# Designing a minibinder against an Ecp2-like fungal protein

Our target is an Ecp2 effector protein-like domain-containing protein from the leotiomyceta fungi; the sequence may be just one domain of it.

Target sequence: MQFSSFVLALFGFLSTLVTASQCTGHKENAGYCTVLTYEDRTTLNTSPPSTSQCERSCKDVLTDAGDWIVSFNGKPAGYVQHMVNSDCSFSVGRGTGEPSDYQFYMDNQDIVDIIDEVNVRFGGKHGGRVSAQGTMKCQGRLATWYVD

We begin with a helical minibinder of 90 residues: NMTAFELRREIKKKLRSASKEQRIAFFKVFKELMEEEGLEEILKEVSKFDAEKASADEIMVAISQQLRKLDAEKRKRFLRYLLRELEKIL

A model of the two together, with the target as the first chain:
């Protein structure tokens, strides 16, 4: 039926004719968020993703239709919203000093910018493996992001 | 050819510069597309959305949440159509 996942992966690679803009998107157009800090957490993760897996996750975000609502309304302490849930995941938790209930929007460009920068900053330091977290401000609200 | 990401960003950019009446007209186009495509679950959900009180970003988020339910080819095709219709409204 399907030729293997190898064929699908190969055609997926070939179908991206604009491979020069890999995990870039349109960096000149800001989304809703400004990143404040990047913290390398690769050595604290027992199974960090590869930079290639994070590049693929970033490319998948570029095919997504959407703006996102990130919402902590009615969520327990420690809740994180998983927005990219794959081999290299992107998720968002509350920021320090914010109330327990709040929400904000994220753009796909916000996510792409973070994953790309994580690969750029930390991808060469751990044998092609990477994991990070940091802080950001989105629509005036503080939040914590995670790339795992 | 624009990616789905680029199409969505162009729609949002143009919607931000549109009047309230143009934004309402655009959302009506989206609802008509969902109806024409037989996407009854999506149409039911977006019927609860008050476009008359919504900002451009709120309209775009509402549309984006629904389009995420579709396969990638259909999302891109719908975004291209919506961009063209928005350009006619403006």
């Amino acid at each position: 039926m399907q030729f293997s996942s190898f064929v699908l992966a190969l055609f997926g690679f070939l179908s991206t004719l604009v491979t020069a803009s890999q995990c870039t998107g349109h960096k000149e157009n800001a989304g809703y968020c400004t990143v404040l800090t990047y913290e390398d957490r690769t050595t604290l993760n027992t199974s960090p993703p590869s930079t290639s897996q994070c590049e693929r996750s970033c490319k998948d975000v570029l095919t997504d239709a959407g703006d996102w609502i990130v919402s902590f309304n009615g969520k327990p302490a420690g809740y994180v919203q998983h927005m990219v849930n794959s081999d290299c995941s992107f998720s968002v938790g509350r920021g320090t000093g914010e109330p327990s209930d709040y929400q904000f929007y994220m753009d796909n460009q916000d996510i792409v910018d973070i994953i790309d920068e994580v690969n750029v900053r930390f991808g060469g330091k751990h044998g092609g493996r990477v994991s990070a977290q940091g802080t950001m401000k989105c629509q005036g609200r503080l939040a914590t992001w995670y790339v795992d | 050819n624009m990616t789905a990401f680029e199409l969505r960003r162009e729609i949002k950019k143009k919607l931000r510069s549109a009047s309230k009446e143009q934004r309402i007209a655009f959302f009506k186009v989206f609802k008509e597309l969902m109806e024409e495509e037989g996407l009854e679950e999506i149409l039911k959900e977006v019927s609860k959305f008050d476009a008359e009180k919504a900002s451009a970003d709120e309209i775009m988020v509402a549309i984006s949440q629904q389009l995420r339910k579709l396969d990638a080819e259909k999302r891109k095709r719908f975004l291209r159509y919506l961009l063209r219709e928005l350009e006619k409204i403006l």

The site on the target includes loop residues His26, Glu28, Asn29, Tyr32 and Asp64 to Gly66, helical residues Leu62, Thr63 and Asn108, and strand residues Asp67 to Ile69, Tyr105 and Asp107.

Every structure and outcome here comes from computation, and none from measurement. Each variant edits the binder and is compared with the current lead, the best design so far. At first that is the starting design, which the modelling cannot place on the target with confidence.

## 1. Position 9

Q: Suppose we drop p.Arg9Lys from the panel. Would we miss a better predicted binder?

A: No, it is predicted to bind about the same. The edit trades one long, positive side chain for another in the binder's first helix. Neither version has a dependable placement, and we keep the starting design.

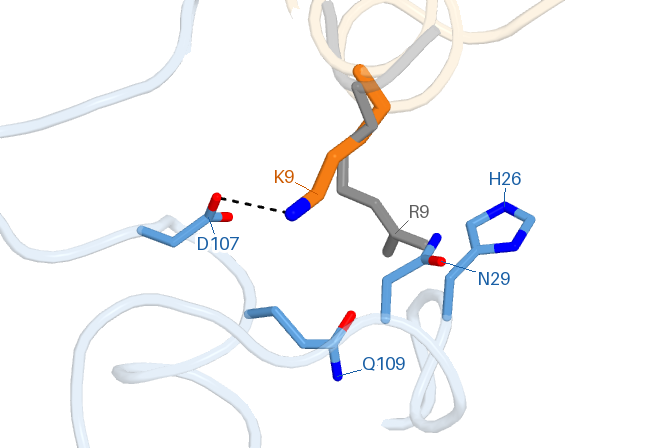
The p.Arg9Lys edit near target His26, Asn29, Asp107 and Gln109, with the old side chain gray, the new one orange and target residues blue. Dashes in these pictures mark polar contacts in a single prediction; only those that persist from model to model count as bonds in the text.

## 2. Positions 8 and 12

Q: Is the predicted effect of p.Arg8Ala with p.Lys12Asn positive, negative or null?

A: Negative. Helix 1 gives up two positive charges, which may matter at a site rich in acidic residues. With the docking uncertain both before and after, no contact can confirm that idea.

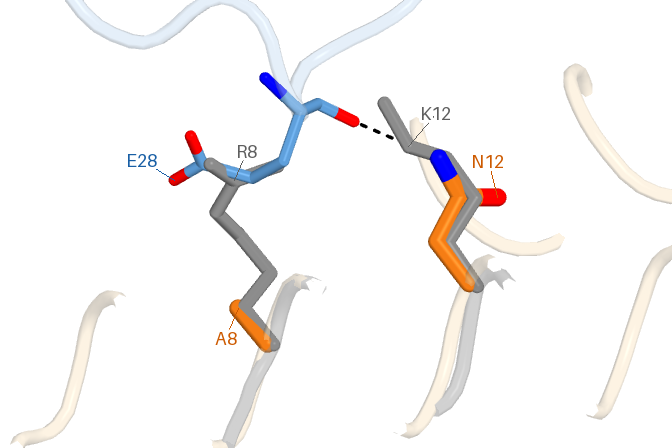
The p.Arg8Ala and p.Lys12Asn edits with target Glu28, the old binder superimposed on the new pose.

## 3. Positions 6, 64 and 68

Q: What do p.Glu6Ala, p.Ser64Ala and p.Arg68Met do to modelled binding?

A: Nothing notable; it holds steady. Three polar side chains in helices 1 and 4 become nonpolar, and the binder still finds no settled position. A tie between poorly placed designs says little about these residues, and the current lead stays.

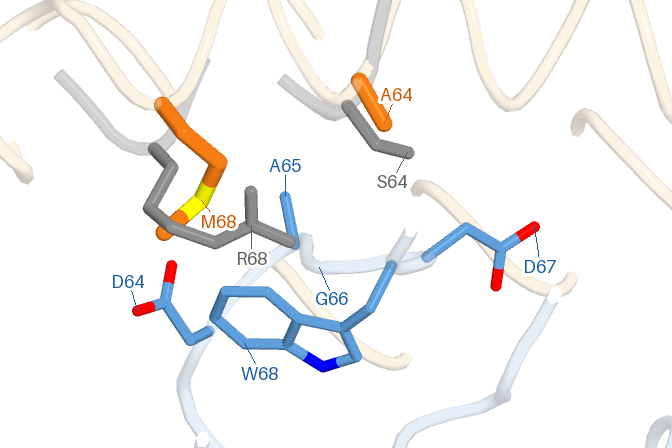
The p.Arg68Met and p.Ser64Ala edits beside the target stretch from Asp64 to Trp68.

## 4. Positions 6, 9 and 65

Q: With p.Glu6Asp, p.Arg9His and p.Gln65Glu, is the binder predicted to hold the target more tightly or more loosely?

A: Far more tightly, and this variant becomes the current lead. We now have a well-defined complex. In helix 1, the binder's Asp6 hydrogen-bonds to target His26, while its His9 rests against target His26 and Asn29. In helix 4, Glu65 only grazes target Asp67, Trp68 and Ile69.

The shorter side chains at 6 and 9 may let helix 1 approach the target loop more closely, but we cannot divide the credit among three simultaneous edits.

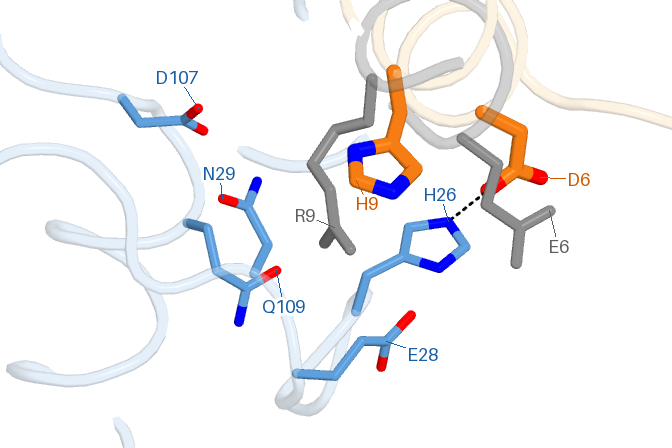
The p.Arg9His and p.Glu6Asp edits with target His26, Glu28, Asn29, Asp107 and Gln109.

## 5. Position 6

Q: If we set p.Asp6Arg aside, are we passing up a gain in predicted affinity?

A: No, drop it; modelled binding declines sharply. The binder's Asp6 hydrogen-bonds to target His26, whereas with arginine the complex is no longer well defined. A short carboxylate can accept a hydrogen bond from histidine, and a long, positive donor is probably a poor substitute.

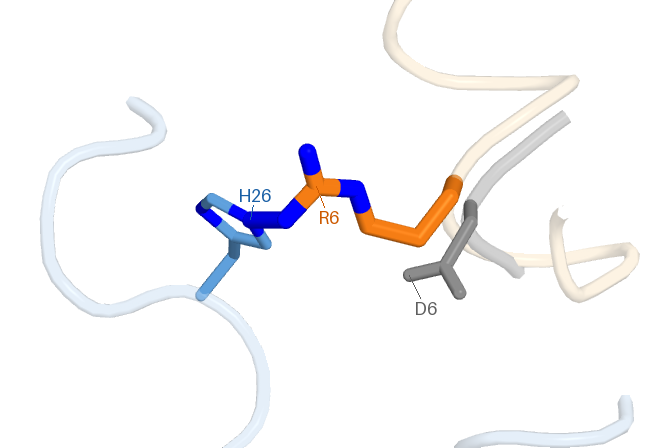
The p.Asp6Arg edit next to target His26.

## 6. Position 61

Q: Does p.Val61Lys have a positive, negative or null effect on computed affinity?

A: Strongly negative. In the current lead, Val61 of helix 4 nestles against target Asp67, Ile69 and Tyr105. With lysine, the binder cannot be placed reliably. The nearby aspartate might seem to invite a positive charge, but the isoleucine and aromatic ring apparently call for something compact and nonpolar.

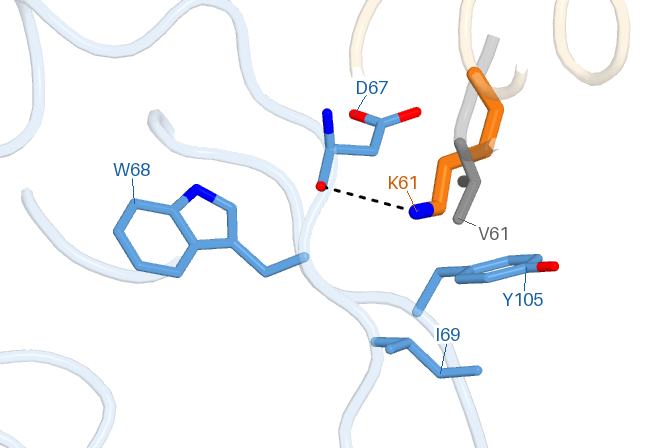
The p.Val61Lys edit among target Asp67, Trp68, Ile69 and Tyr105.

## 7. Position 58

Q: What does p.Glu58Met do to predicted binding?

A: It strengthens binding, and we carry the edit forward in the current lead. Both glutamate and methionine lie against target Tyr105 from this position in helix 4. Since the partner is unchanged, the likely gain is in the quality of the contact: a flexible, nonpolar thioether suits an aromatic ring and spares the cost of partly burying a charge.

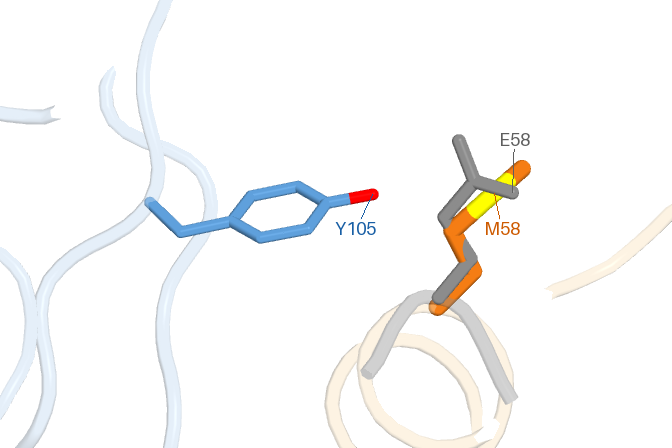
The p.Glu58Met edit beside target Tyr105.

## 8. Position 57

Q: Is the p.Asp57Ile variant expected to bind more tightly or more loosely than the current lead?

A: Much more loosely. The binder's Asp57, in helix 4, both touches target Tyr32 and hydrogen-bonds to it. Isoleucine cannot form that side-chain bond, and the docking becomes uncertain. Compare position 58: neighbouring acidic residues each meet a tyrosine, but this one seems to be needed for its polar chemistry.

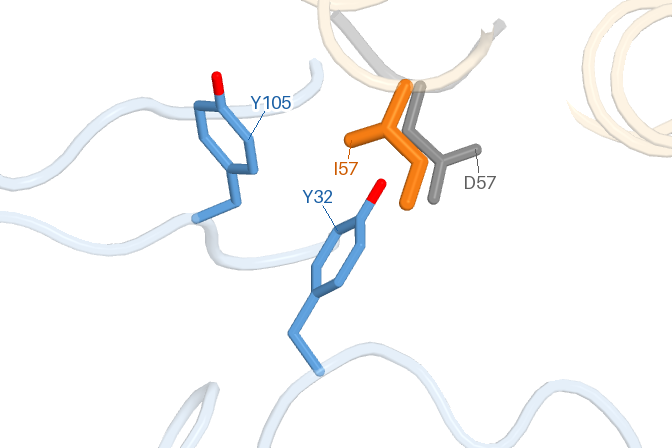
The p.Asp57Ile edit with target Tyr32 and Tyr105.

## 9. Positions 5, 8 and 61

Q: Would discarding the variant with p.Phe5Gln, p.Arg8Lys and p.Val61Arg cost us a better predicted binder?

A: No; modelled binding falls steeply, and no trustworthy pose remains. In the current lead, Phe5 contacts target Gly25, His26, Leu62, Asn108 and Gln109, and shares a backbone hydrogen bond with target Asp64. The binder's Arg8 lies along target Ala65 and Gly66 and forms salt bridges with target Asp67 and Asp107.

Arginine at 61 resembles the lysine of variant 6 and could be enough to explain the loss, so we cannot judge the other two edits.

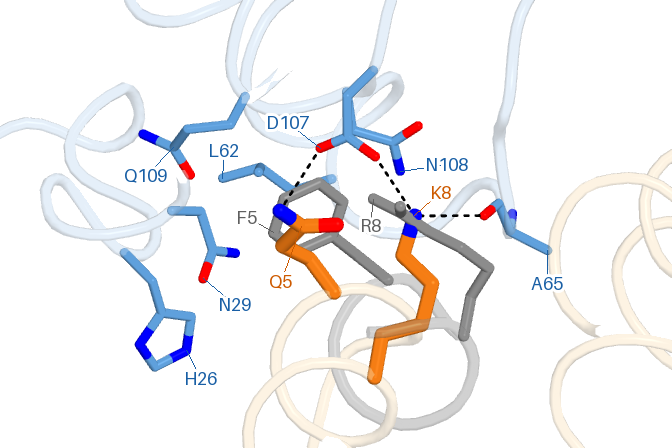
The p.Phe5Gln and p.Arg8Lys edits with target residues including His26, Leu62, Ala65, Asp107 and Asn108.

## 10. Position 72

Q: Positive, negative or null: what is the predicted effect of p.Ala72His?

A: Null. Ala72, in the binder's fifth helix, has no lasting contact with the target, while histidine reaches target Thr63. Elsewhere, the binder's His9 gains a hydrogen bond to target Glu28. Added contacts need not improve a prediction, and we retain alanine.

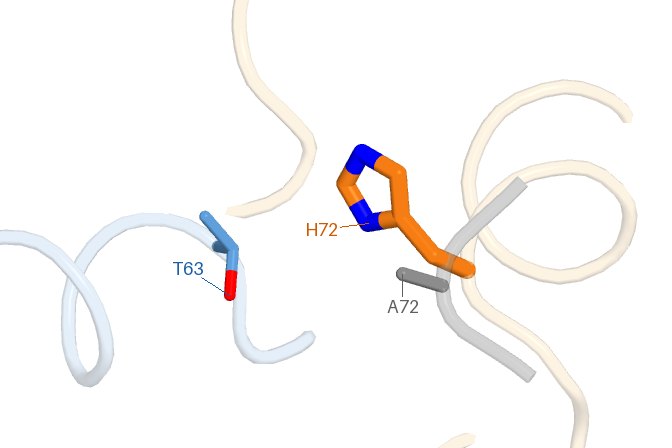
The p.Ala72His edit near target Thr63.

## 11. Positions 5, 8 and 61

Q: What happens to computed binding with p.Phe5Leu, p.Arg8His and p.Val61Arg?

A: It weakens greatly, and the binder loses its defined position. Leucine offers less surface than Phe5, and a short, mostly neutral histidine is unlikely to reproduce Arg8's salt bridges to target Asp67 and Asp107. Again, though, a long positive side chain replaces the binder's Val61, so the cause cannot be isolated.

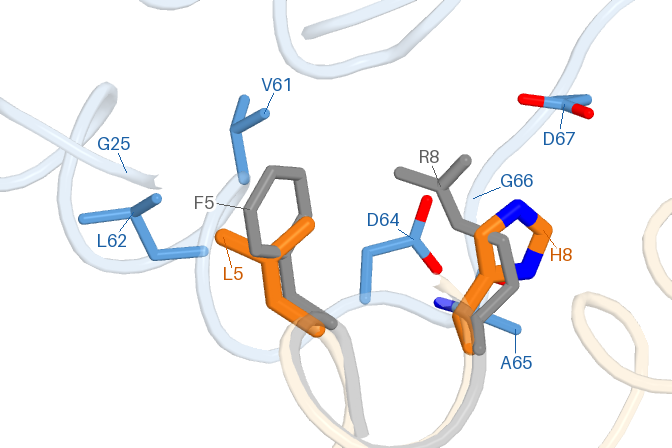
The p.Phe5Leu and p.Arg8His edits near target Gly25, Leu62 and Asp64 to Asp67, with the variant overlaid on the earlier design's pose.

## 12. Positions 5 and 16

Q: Do p.Phe5Leu and p.Arg16His together make the predicted hold tighter or looser?

A: Looser. The binder's Leu5 keeps contact with target Gly25, His26 and Leu62 but loses Asn108 and Gln109, and its backbone hydrogen bond moves from target Asp64 to Leu62. Further along helix 1, Arg16 just brushes target Tyr32, whereas His16 makes no consistent contact.

The binder's Ala4, Lys12 and Asp57 pick up packing against target Thr63, Tyr32 and Tyr105, respectively. However, its Glu65 loses a hydrogen bond to the backbone of target Ile69, and its Leu79 leaves target Ala65. The rearrangement apparently costs more than it returns, and either edit could be responsible.

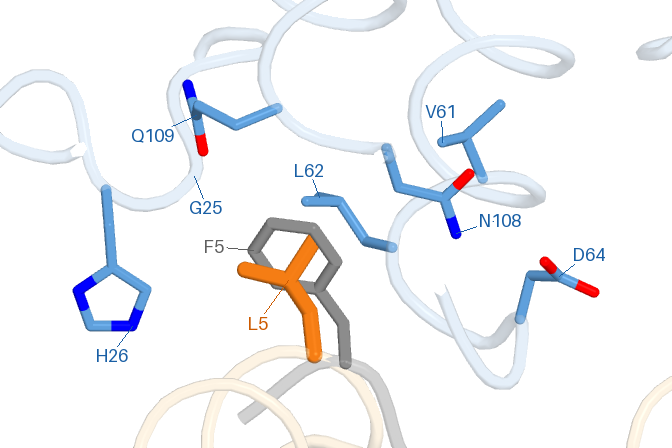
The p.Phe5Leu edit with target residues including Gly25, His26, Leu62, Asn108 and Gln109.

## 13. Positions 4, 6 and 57

Q: Would we overlook a stronger predicted binder by leaving out the combination of p.Ala4Glu, p.Asp6Ala and p.Asp57Asn?

A: No, leave it out; computed binding is far weaker, with no convincing placement. The binder's Ala4 lightly touches target Thr63, Asp64 and Ala65, so glutamate could bring like charges together. Alanine at 6 cannot keep the hydrogen bond to target His26, and asparagine at 57 removes the charge from target Tyr32's partner. Any of these might contribute.

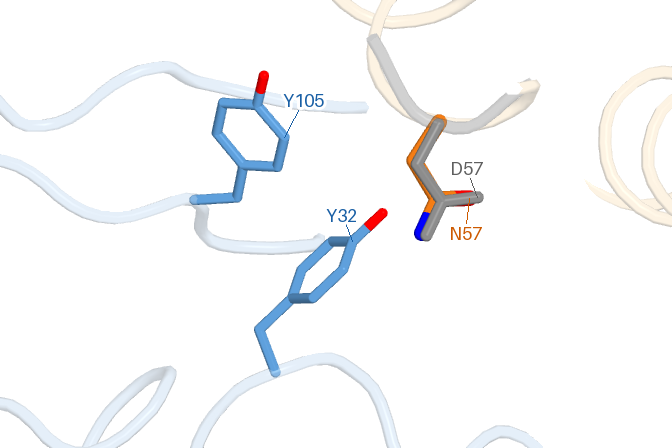
The p.Asp57Asn edit with target Tyr32 and Tyr105, the variant superimposed on the earlier design's pose.

## 14. Positions 5 and 50

Q: Is the effect of p.Phe5Asp with p.Asp50Asn on predicted affinity positive, negative or null?

A: Strongly positive, and both edits enter the current lead. The binder's Asp5 gives up much of phenylalanine's packing but still touches target Leu62. Its backbone hydrogen bond shifts from target Asp64 to Leu62, and it gains a hydrogen bond to target Asn108. It also sits near target Asp107, a like-charge pairing that is apparently tolerated.

Elsewhere, the binder's Ala4 settles against target Thr63, its Lys12 against target Asp67, and its Ser64 hydrogen-bonds to the backbone of target Ala65. Binder position 50 lies in a loop and has no persistent target contact in either form. That makes Asp5 the likelier cause, though it is never tested alone. Leu5 makes the same backbone switch in variant 12, so the bond to target Asn108 is the more distinctive feature.

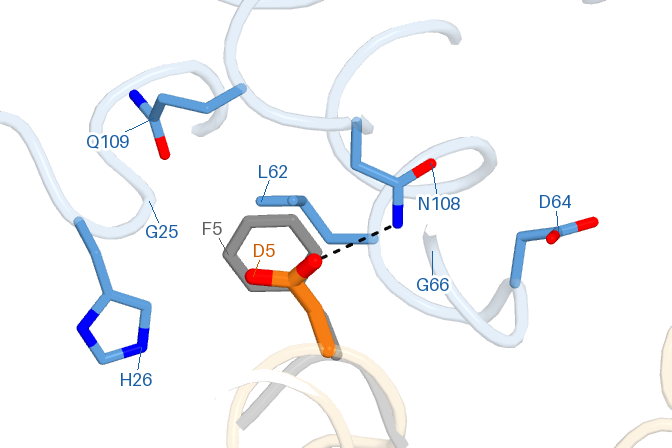
The p.Phe5Asp edit with target residues including His26, Leu62, Asp64 and Asn108.

## 15. Positions 4 and 68

Q: What do p.Ala4Ile and p.Arg68Tyr do to expected binding?

A: They weaken it considerably. The binder's Ile4 touches target Thr63, as alanine does. The larger change is in helix 4, where Arg68 lies against target Asp64 and Trp68, forms a salt bridge with that aspartate and hydrogen-bonds to the backbone of target Asp67. Tyrosine merely skims target Asp64 and Ala65.

The binder's Arg8 gains contact with target Asn108, but its Asp57 loses the bond to target Tyr32, and its Lys12 and Ser64 lose packing. Removing Arg68 is the probable cause, though unproven. Its replacement in variant 3 made little difference, but that design had no defined interface to lose.

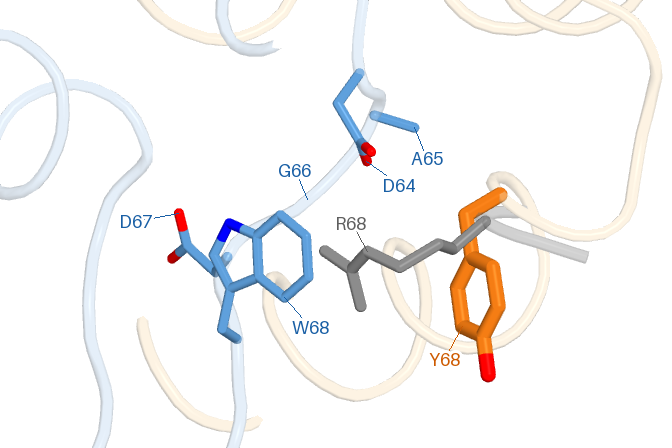
The p.Arg68Tyr edit beside target residues Asp64 to Trp68.

## 16. Positions 4, 6 and 12

Q: Does a variant carrying p.Ala4Phe, p.Asp6Tyr and p.Lys12Arg bind more tightly or more loosely in the model?

A: Far more loosely. The binder's Phe4 contacts target Asp64 and Ala65 in place of Thr63, and its Tyr6 loses the bond to target His26. Arg12 preserves lysine's hydrogen bond to target Tyr32 and salt bridges to target Asp67 and Asp107, though not the packing against Asp67.

The binder's His9 gains hydrogen bonds to target Asn29 and Asp107 but leaves His26. Its Asp5 loses the backbone bond to target Leu62, and its Arg8 loses target Ala65. The two bulky rings may be displacing the start of helix 1.

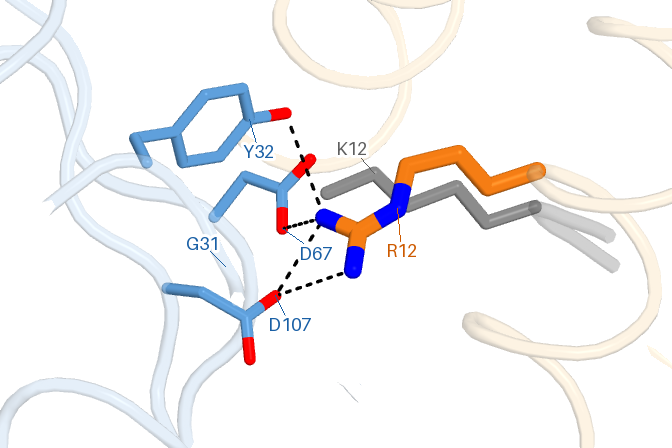
The p.Lys12Arg edit with target Gly31, Tyr32, Asp67 and Asp107.

## 17. Positions 9 and 68

Q: Say we strike the pairing of p.His9Arg and p.Arg68Leu from the panel. Do we lose a better predicted binder?

A: No; modelled binding drops a long way, and the pose becomes unreliable. In the current lead, His9 rests on target His26 and Asn29 and hydrogen-bonds to target Glu28. Arginine, the starting residue, may be too long for that fit. Leucine at 68 can supply neither the salt bridge to target Asp64 nor the bond to the backbone of target Asp67. Both anchors change at once, so their shares are unknown.

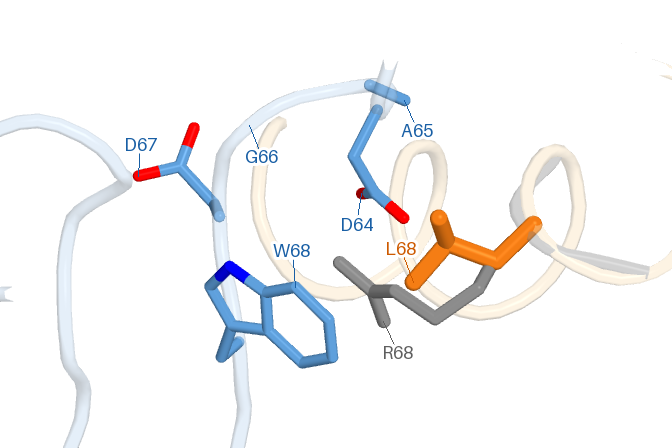
The p.Arg68Leu edit by target residues Asp64 to Trp68, with the variant overlaid on the earlier design's pose.

## 18. Position 15

Q: Is p.Leu15Ile positive, negative or null for computed affinity?

A: Null. Neither side chain at this position in helix 1 engages the target consistently, and the two are alike in size and hydrophobicity. We keep leucine.

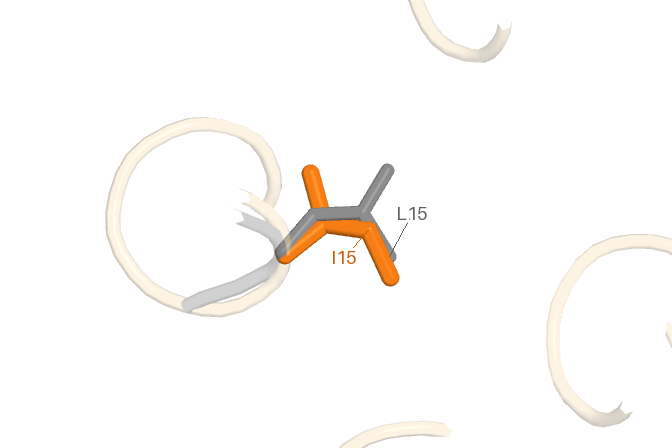
The p.Leu15Ile edit, with no target residue near enough to be drawn.

## What this target wants

The best design is variant 14, which has a confidently modelled interface and is predicted to bind far better than the start. It carries p.Phe5Asp, p.Glu6Asp, p.Arg9His, p.Asp50Asn, p.Glu58Met and p.Gln65Glu.

Final sequence: NMTADDLRHEIKKKLRSASKEQRIAFFKVFKELMEEEGLEEILKEVSKFNAEKASADMIMVAISEQLRKLDAEKRKRFLRYLLRELEKIL

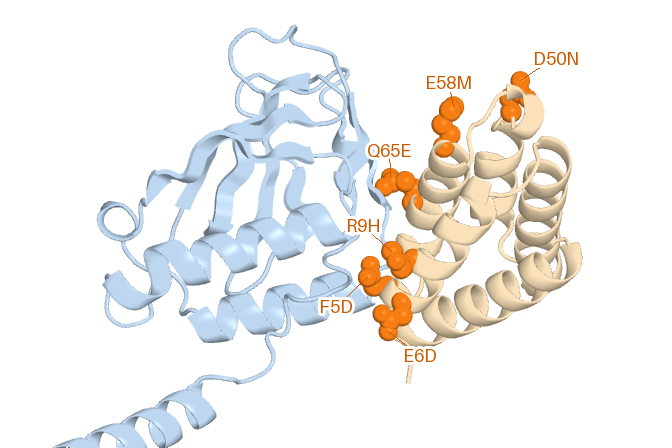
The whole final complex, with the target pale blue, the binder pale orange and side chains that differ from the start as orange spheres.

In the binder's helix 1, the predictions favor short polar side chains at the front: Asp5 for target Leu62 and Asn108, Asp6 for target His26, and His9 for target His26, Glu28 and Asn29. Alongside them, the positive Arg8 and Lys12 pair with target Asp67 and Asp107.

In helix 4, they favor a hydrogen-bond acceptor at 57 for target Tyr32, a nonpolar methionine at 58 for target Tyr105, and a compact valine at 61 for target Ile69 and Tyr105. The binder's Ser64 and Glu65 bond to the target backbone, and its Arg68 pairs with target Asp64. From helix 5, Arg75 and Leu79 add support around target Thr63 to Ala65, though neither is tested.

The clearest things to avoid, each predicted from a single edit, are arginine at binder position 6, isoleucine at 57 and lysine at 61. Combined edits also argue, less decisively, against enlarging Ala4, removing the positive charges at 8, 12 or 68, or returning position 9 to arginine.